# A helical minibinder against a DUF4168 domain-containing protein

A methionine, with an isoleucine about one helical turn away on either side, marked the binding site on the target, a DUF4168 domain-containing protein from Bradyrhizobium sp. LVM 105. The binder was a minibinder of 79 residues. All structures and binding effects described here were inferred by computation, not observed in experiments.

Target sequence: MLSRGQLLGLGFLAAVAVYATWPGTDTLDYRSCEPKSGLSQLSAQIYGRFFWEQALTRARELANMKTTETFLAEAEQKARTNNQRLEGFYAKNPSIAPSNAERTAQRLREQADQIEAQDGLNRIFSMERQIKARALDCVQAITEKLRVM

Starting binder sequence: MSEFTKEEIKKAKEILSELFKDEEFAEETLKSFSKVKNPSELALALAKLYRFIQKQFGDKVTPDEAVIAVLVYGKEAGL

The two are predicted to dock like this:
């Protein structure tokens, strides 16, 4: 018969093993749609259908993530609306309106900032699209796997 | 960071660690991102970080590696 100390030690080790193998957020390789590591592969064997249901949930969340591209498009729409309101305000209050030189200088700075940022933004948008596309492919693959189980 | 492989994340952290060896730059960058209040400021901040990585590392870092580093940084900062 194991002592109380030995039973508590085994209970702790069992809890660590369950925690370490529990299906979590970082279990799938989205390029292959298979378990990411040996621990994830073991988790899939232990938990079976439950593992794949959790993986499906996470793949769906990633496939539906809100992207930097979407955030920027929404912000540009708000900026256009606000600029229209400011232009209307300055038309009614010309004494506080920026000078033509100040307006021109600001437009040129904004254009330069946009040009400098464009390559980085395009690459970030492309990477986000790839991430979403891979996640969606995995949603389809896992859905089929669950169907035939 | 389930969307990236362990090797991609490791490379991203190496890039960020080398980039932020300058504590003054690291503090200024962190302040800049902590002041981001809207999505357009976030997108521009991420794009600026991408350009800085490319300027600092040149051909030693591919564009994809730089983008991954930027996205890893954004996630770690809670953005």
């Amino acid at each position: 018969m194991l002592s109380r100390g030995q039973l508590l030690g085994l209970g702790f080790l069992a809890a660590v093993a369950v925690y370490a193998t529990w299906p979590g957020t970082d279990t799938l390789d989205y390029r292959s749609c298979e378990p990411k590591s040996g621990l994830s592969q073991l988790s899939a064997q232990i938990y079976g259908r439950f593992f794949w249901e959790q993986a499906l949930t996470r793949a769906r969340e990633l496939a539906n993530m809100k992207t930097t591209e979407t955030f920027l498009a929404e912000a540009e729409q708000k900026a256009r609306t606000n600029n229209q309101r400011l232009e209307g305000f300055y038309a009614k209050n010309p004494s506080i309106a920026p000078s033509n030189a100040e307006r021109t200088a600001q437009r040129l700075r904004e254009q330069a900032d946009q040009i400098e940022a464009q390559d980085g933004l395009n690459r970030i948008f492309s990477m986000e699209r790839q991430i979403k596309a891979r996640a969606l492919d995995c949603v389809q693959a896992i859905t089929e796997k669950l169907r035939v189980m | 960071m389930s969307e990236f492989t362990k090797e991609e994340i490791k490379k991203a952290k190496e890039i960020l660690s080398e980039l932020f060896k300058d504590e003054e730059f690291a503090e200024e960058t962190l302040k800049s991102f902590s002041k981001v209040k809207n999505p357009s400021e976030l997108a521009l901040a991420l794009a600026k970080l991408y350009r800085f990585i490319q300027k600092q590392f040149g051909d030693k870092v591919t564009p994809d590696e730089a983008v991954i580093a930027v996205l890893v940084y954004g996630k770690e900062a809670g953005l």

That methionine, the target's M127, met the binder's helix 4. Binder helix 3 lay along target residues E116 to R123 and also reached F71 and L72, while the binder's N-terminal loop ran past target D26, K36, L62 and I131. Each variant was made from the best design so far, called the reference, and compared with it. All changes were in the binder.

## Variant 1: E8L and A47G

With E8L and A47G, the predicted interface was far worse than that of the reference, the starting design. E8, in helix 1, had formed a salt bridge with target R31, which leucine cannot do. A47, in helix 3, had rested against target A117 and L121. The variant could not be placed reliably on the target, and the pairing left open which change was responsible.

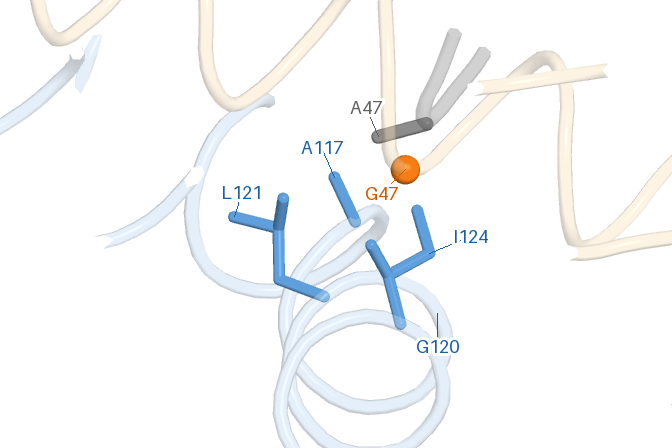
A47G beside target A117, G120, L121 and I124, with the old side chain in gray, the new in orange and target residues in blue. Each close-up shows one of several predicted models, with close polar atoms joined by dashes; only those that persist from model to model count as bonds in the text.

## Variant 2: I68L

Carrying I68L, the binder was predicted to bind far worse than the reference. I68, in helix 4, had leaned on target M127, and with leucine no dependable binding arrangement emerged. The two residues are isomers that branch at different carbons, so shape, and not hydrophobicity alone, appeared to matter here.

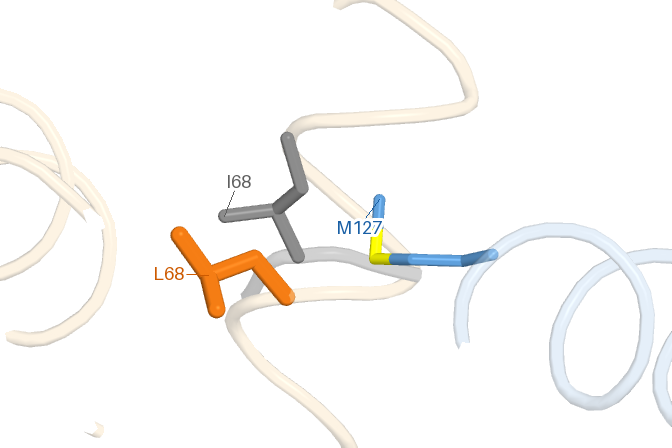
I68L beside target M127.

## Variant 3: A43T, L46F, A47H and R51H

According to the prediction, A43T, L46F, A47H and R51H together made the binder far worse at holding the target. In helix 3, A43 had contacted target L72, L46 had grazed T68 and I124, and R51 had formed a salt bridge with E116. The variant's placement was uncertain. Larger side chains at 43, 46 and 47 may have crowded the interface, though no single change could be blamed.

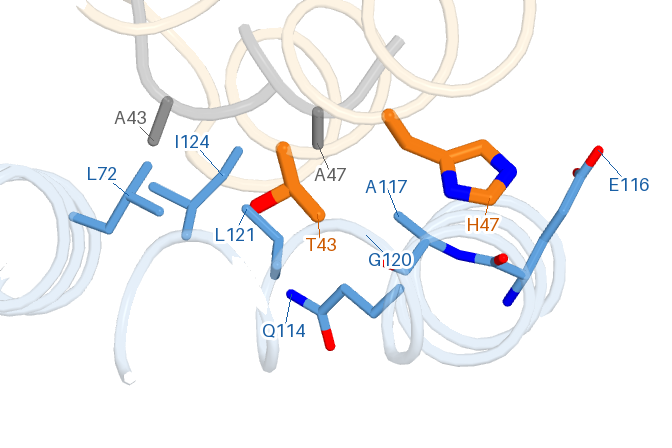
A47H and A43T near target L72, A117, G120, L121 and I124.

## Variant 4: S2E and R51E

If tested, S2E with R51E would be expected to come out ahead of the reference. In the N-terminal loop, position 2 shifted its contact from target D26 to T25. E51 gave up arginine's salt bridge with target E116 and hydrogen-bonded to the backbone of G120, close to the like charge of D119. Binder Y50 lost its hydrogen bond to target R123. These contacts did not readily explain the gain. This variant became the reference.

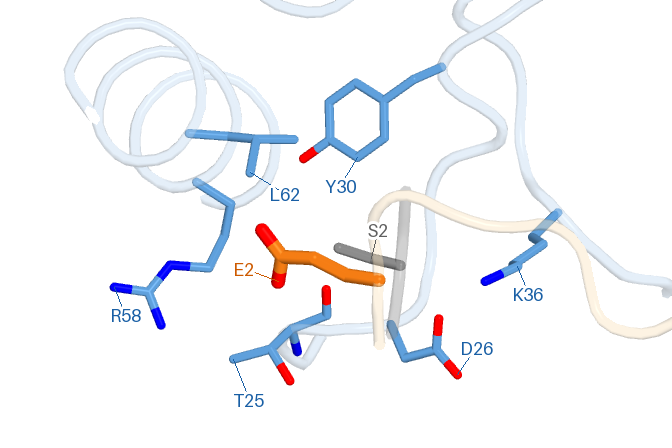
S2E among target T25, D26, Y30, K36 and R58.

## Variant 5: E2F, E3F, L44I and E51A

For E2F, E3F, L44I and E51A, the computed verdict was an impaired binder. F2 lay against target D26 and Y30, F3 added Y30 and R134 to its position's contacts, and I44 met A117. However, A51 lost the hydrogen bond to target G120, and binder I68 came away from M127. The added aromatic surface apparently did not make up for what was lost.

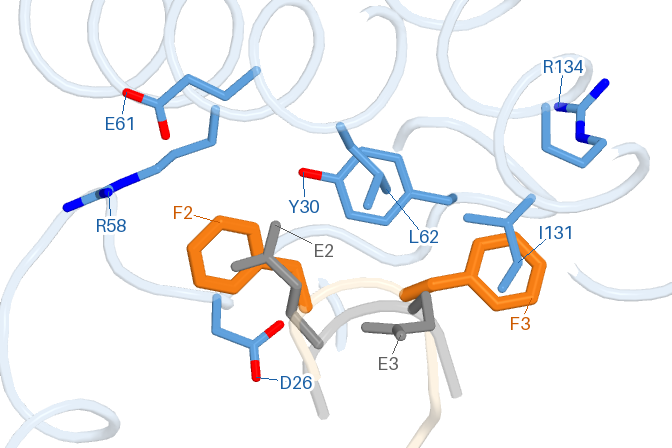
E2F and E3F near target D26, Y30, L62, I131 and R134.

## Variant 6: S40L

The modelled interface for S40L was about equal to that of the reference. Serine, early in helix 3, had only brushed target L72 and A75, whereas leucine settled against L72. This hydrophobic contact brought no clear benefit, and the change was set aside.

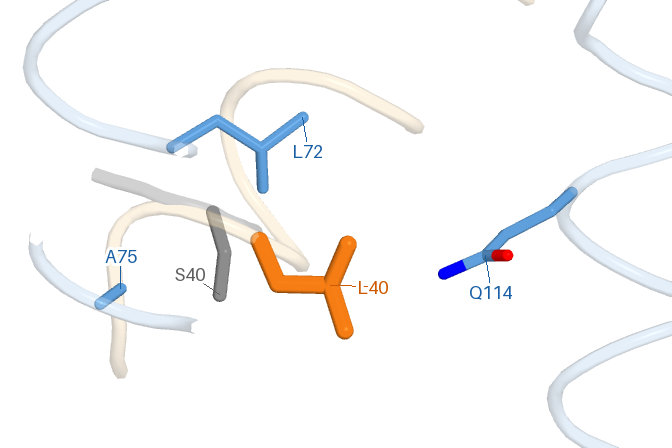
S40L near target L72, A75 and Q114.

## Variant 7: A47V and D64T

Carrying A47V and D64T, the binder was predicted to bind far worse than the reference. A47 had fitted against target A117, G120 and L121, and D64, in helix 4, against M127. No trustworthy model of the complex resulted. Both new residues are β-branched and less suited to helices, and valine may also have been too bulky so near the target's backbone.

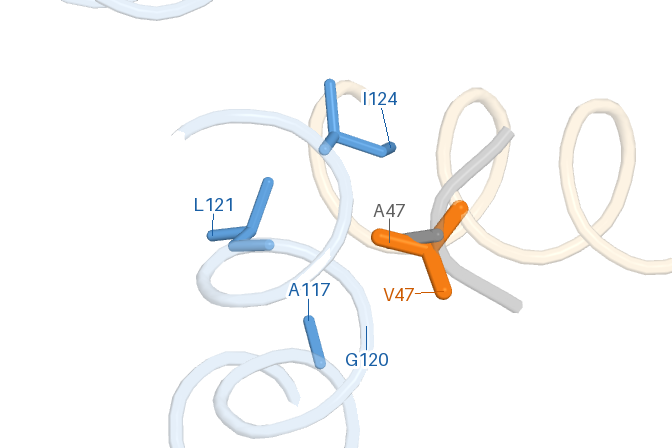
A47V facing target A117, G120, L121 and I124.

## Variant 8: L44Y

In the prediction, L44Y made the binder better at holding the target. Leucine in helix 3 had scarcely reached target A117 and L121, while tyrosine lay against both and extended to Q114. Its long, flat ring probably covered surface that leucine had left open. This change, effective by itself, was carried into the new reference.

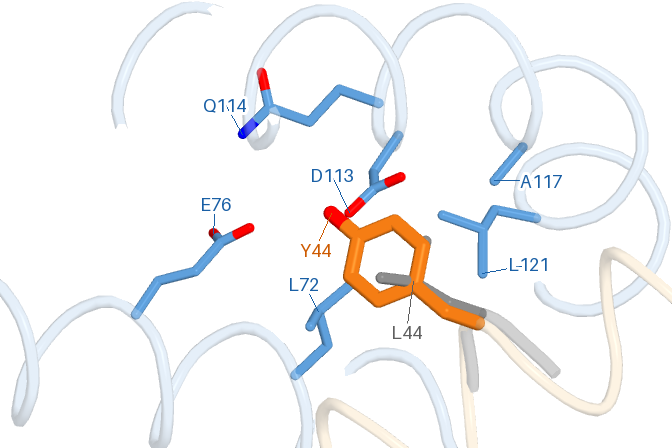
L44Y near target E76, D113, Q114, A117 and L121.

## Variant 9: A47G

In a test, A47G alone would be expected to finish level with the reference. Without the methyl group, contact with target A117, G120 and L121 became slight. Meanwhile binder Y44 gained hydrogen bonds to target E76 and Q114, and binder E2 a backbone hydrogen bond to K36. The reference was kept. Tolerance of glycine here pointed to E8L as the likelier problem in variant 1, although the background had since changed.

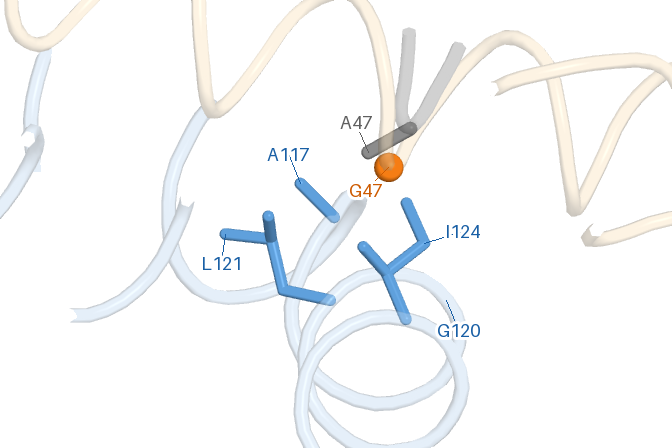
A47G facing target A117, G120, L121 and I124.

## Variant 10: M1V and A47S

The M1V and A47S variant was computed to be an impaired binder. V1 lost methionine's faint contact with target D26 and K36. S47 hydrogen-bonded to the backbone of target A117, and binder Y50 regained its bond to R123, but binder E51 lost its bond to G120. A hydroxyl may have been awkward in this snug, largely nonpolar spot, though its effect was not isolated.

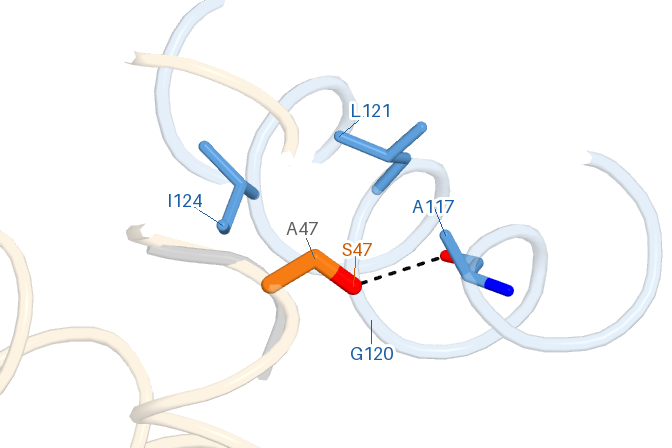
A47S against target A117, G120, L121 and I124.

## Variant 11: A43V and G74K

With A43V and G74K, the predicted interface was better than that of the reference. Alanine in helix 3 had contacted only target L72, whereas valine also engaged T68 and F71, plausibly filling a hydrophobic patch. K74, in helix 4, just reached T68. Binder Y44 gained a hydrogen bond to target E76, and binder K48 a salt bridge with D113. Both changes entered the reference, their separate contributions unknown.

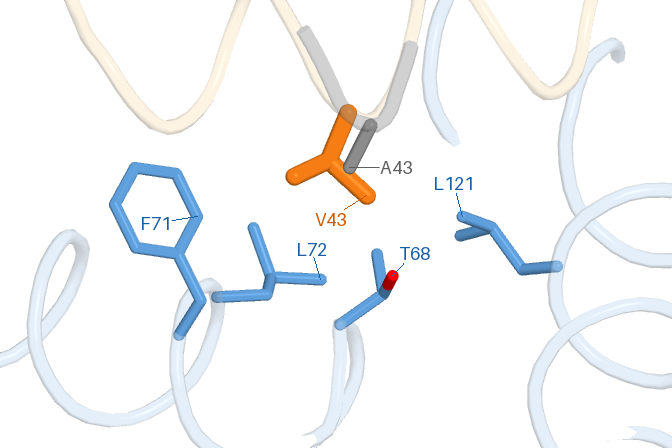
A43V among target T68, F71, L72 and L121.

## Variant 12: V43E and E51M

Carrying V43E and E51M, the binder was predicted to bind worse than the reference. E43 kept valine's neighbors, but placing a carboxylate against target F71 and L72 probably carried a desolvation cost. M51 touched target D119 and lacked the hydrogen bond to G120. Binder K48 gained a salt bridge with target E116, while binder Y44 lost its bond to E76.

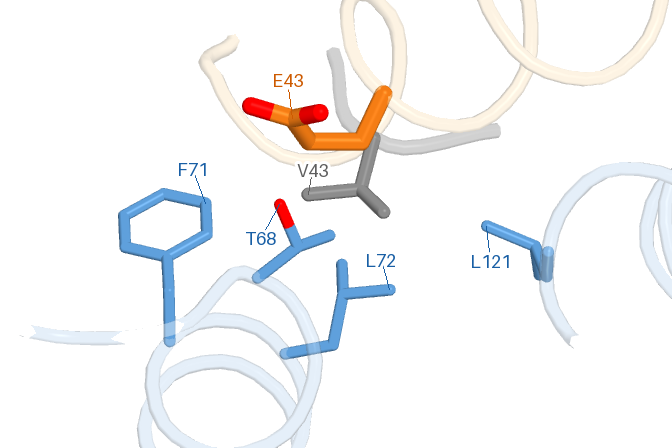
V43E among target T68, F71, L72 and L121.

## Variant 13: K6E and E51R

By the prediction, K6E and E51R left the binder no better or worse at holding the target. Position 6, in helix 1, stayed marginal beside target K36. R51 restored the salt bridge with target E116, and binder Y50 again bonded to R123, but binder E2 left D26. Better charge pairing at 51 thus brought no net gain in this combination, and the reference stood.

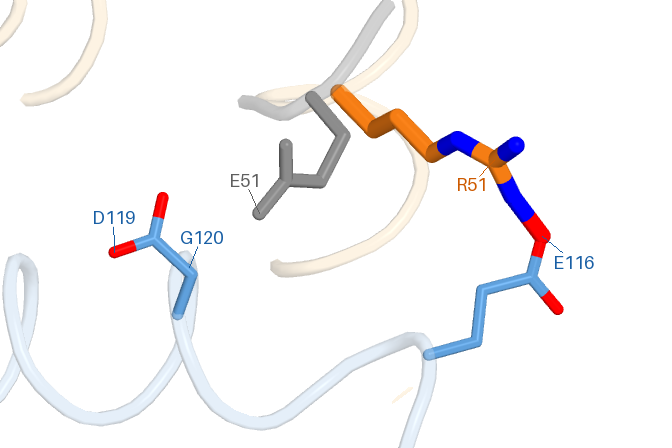
E51R near target E116, D119 and G120.

## Variant 14: P63E and V70Y

If tested, P63E with V70Y would be expected to fall far behind the reference. In helix 4, P63 had rested on target R123 and V70 had lightly touched I124. The modelling found no convincing way to seat the variant. Tyrosine may have been too large for the space, or losing proline may have altered the start of the helix.

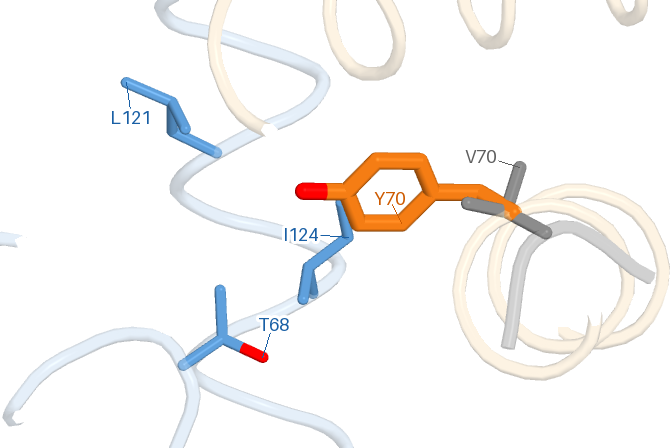
V70Y near target T68, L121 and I124, with the variant laid onto the earlier design's pose.

## Variant 15: S17K, S40L, A47G and E51R

For S17K, S40L, A47G and E51R, the computed verdict was an improved binder. K17, in helix 1, stayed clear of the target. L40 met target A75, G47 made only light contact, and R51 lay against E116, replacing the acid near D119. Binder V43 traded target T68 for L121, F4 gained M127, and E2 bonded through its backbone to K36, while Y44 lost its bond to E76.

S40L and A47G had each been neutral alone, as had E51R alongside K6E. The combination may have let helix 3 settle slightly differently, although a contribution from K17 could not be excluded. All four changes passed into the reference.

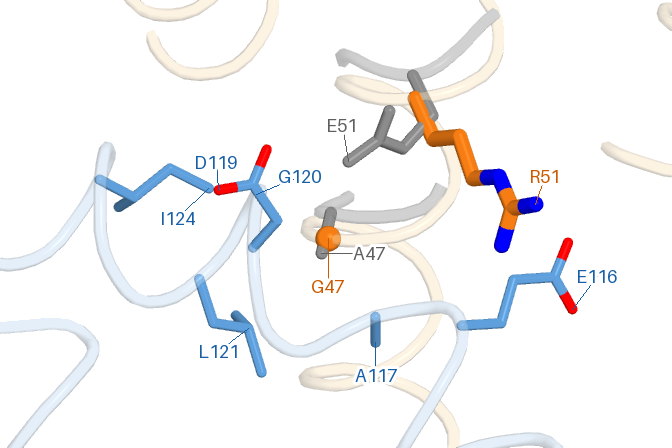
A47G and E51R along target E116, A117, D119, G120 and L121.

## Variant 16: T5S and L42K

The modelled interface for T5S and L42K roughly matched that of the reference. Position 5, in the N-terminal loop, exchanged a glancing contact with target R31 for one with K36. K42, in helix 3, lost leucine's slight touch on F71, and binder E2 left target D26. Both changed positions seemed peripheral, and neither change was kept.

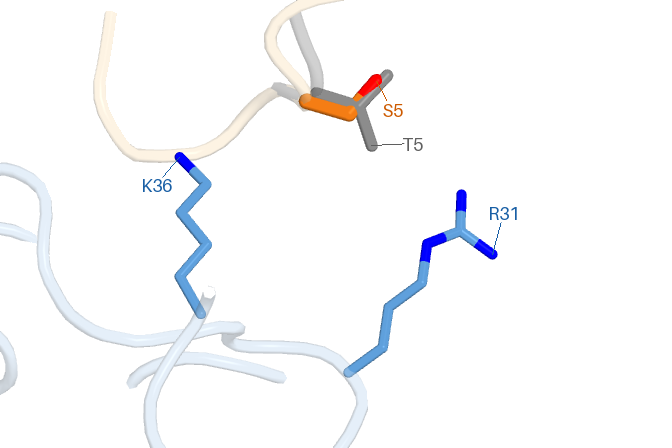
T5S near target R31 and K36.

## Variant 17: D64A

Carrying D64A, the binder was predicted to bind like the reference, which was retained. Aspartate had lain against target M127, which alanine hardly reached. The side chain therefore seemed dispensable, making A47V the stronger suspect in variant 7, although threonine at 64 was never tried alone.

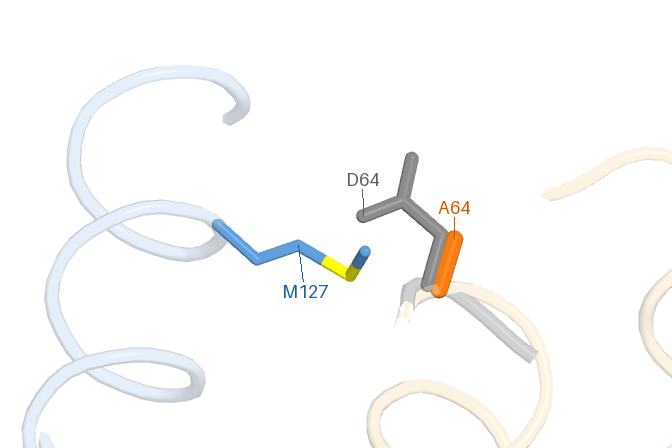
D64A beside target M127.

## Variant 18: E3L and Y44K

According to the prediction, E3L and Y44K made the binder worse at holding the target. L3 kept glutamate's contacts with target L62 and I131, but K44 held only A117, giving up D113, Q114 and L121. Binder F4 lost its backbone hydrogen bond to target K36, and binder E41 came near the like-charged D113. Loss of the ring was a plausible cause, consistent with variant 8.

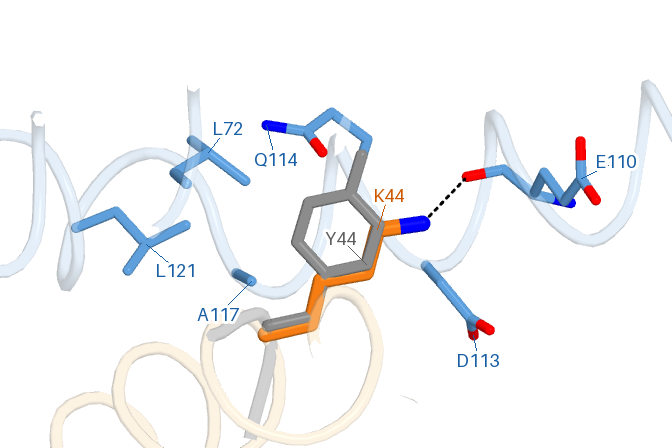
Y44K near target D113, Q114, A117 and L121.

## Variant 19: T5S and L30N

In a test, T5S with L30N would be expected to come out level with the reference. S5 again brushed target K36 in place of R31. Position 30, in helix 2, had no persistent contact with the target as either leucine or asparagine, which fitted the unchanged outcome. Neither change was adopted.

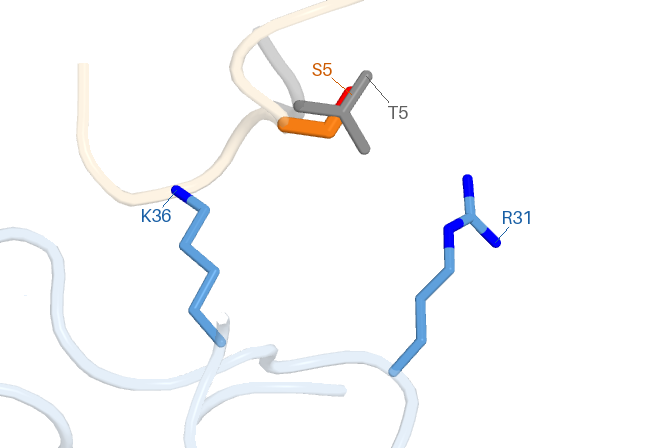
T5S beside target R31 and K36.

## The resulting design

Variant 15 was the best design overall, with a confidently modelled interface and predicted binding far better than the starting design's. It carried S2E, S17K, S40L, A43V, L44Y, A47G and G74K, with position 51 returned to arginine.

Final binder sequence: MEEFTKEEIKKAKEILKELFKDEEFAEETLKSFSKVKNPLELVYALGKLYRFIQKQFGDKVTPDEAVIAVLVYKKEAGL

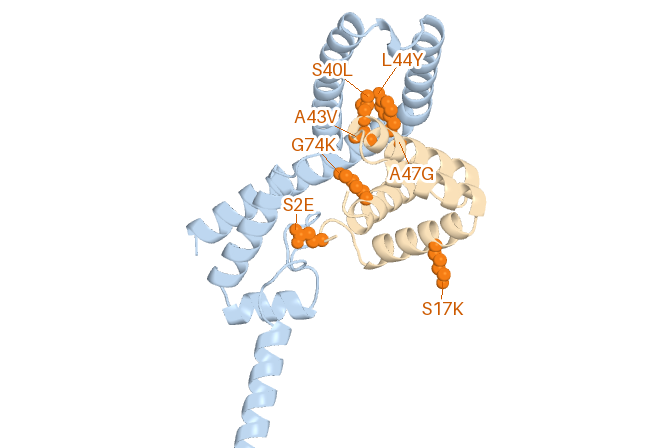
The whole final complex, with the target in pale blue, the binder in pale orange and side chains that differ from the start as orange spheres.

## What the predictions favored

On binder helix 3, the predictions favored a nonpolar valine at 43 against target F71, L72 and L121, a tyrosine at 44 spanning D113 to L121, and glycine or alanine at 47, opposite G120. Beside them, binder K48 paired with target D113 and Y50 hydrogen-bonded to R123. Position 51 accepted arginine or glutamate.

On helix 4, the favored designs kept P63 against target R123 and hydrophobic V67, I68 and L71 around M127. Near the N-terminus, binder E2 and E8 formed salt bridges with target R58 and R31, while F4 contacted M127 and I131 and bonded through its backbone to K36. Positions 5, 30, 42 and 64 tolerated the changes to serine, asparagine, lysine and alanine, respectively.

The clearest substitution to avoid was leucine at 68. On evidence from combined changes, the predictions also disfavored anything larger than alanine at 47, polar residues at 43, lysine at 44, loss of the acid at 8, and the pairing of P63E with V70Y.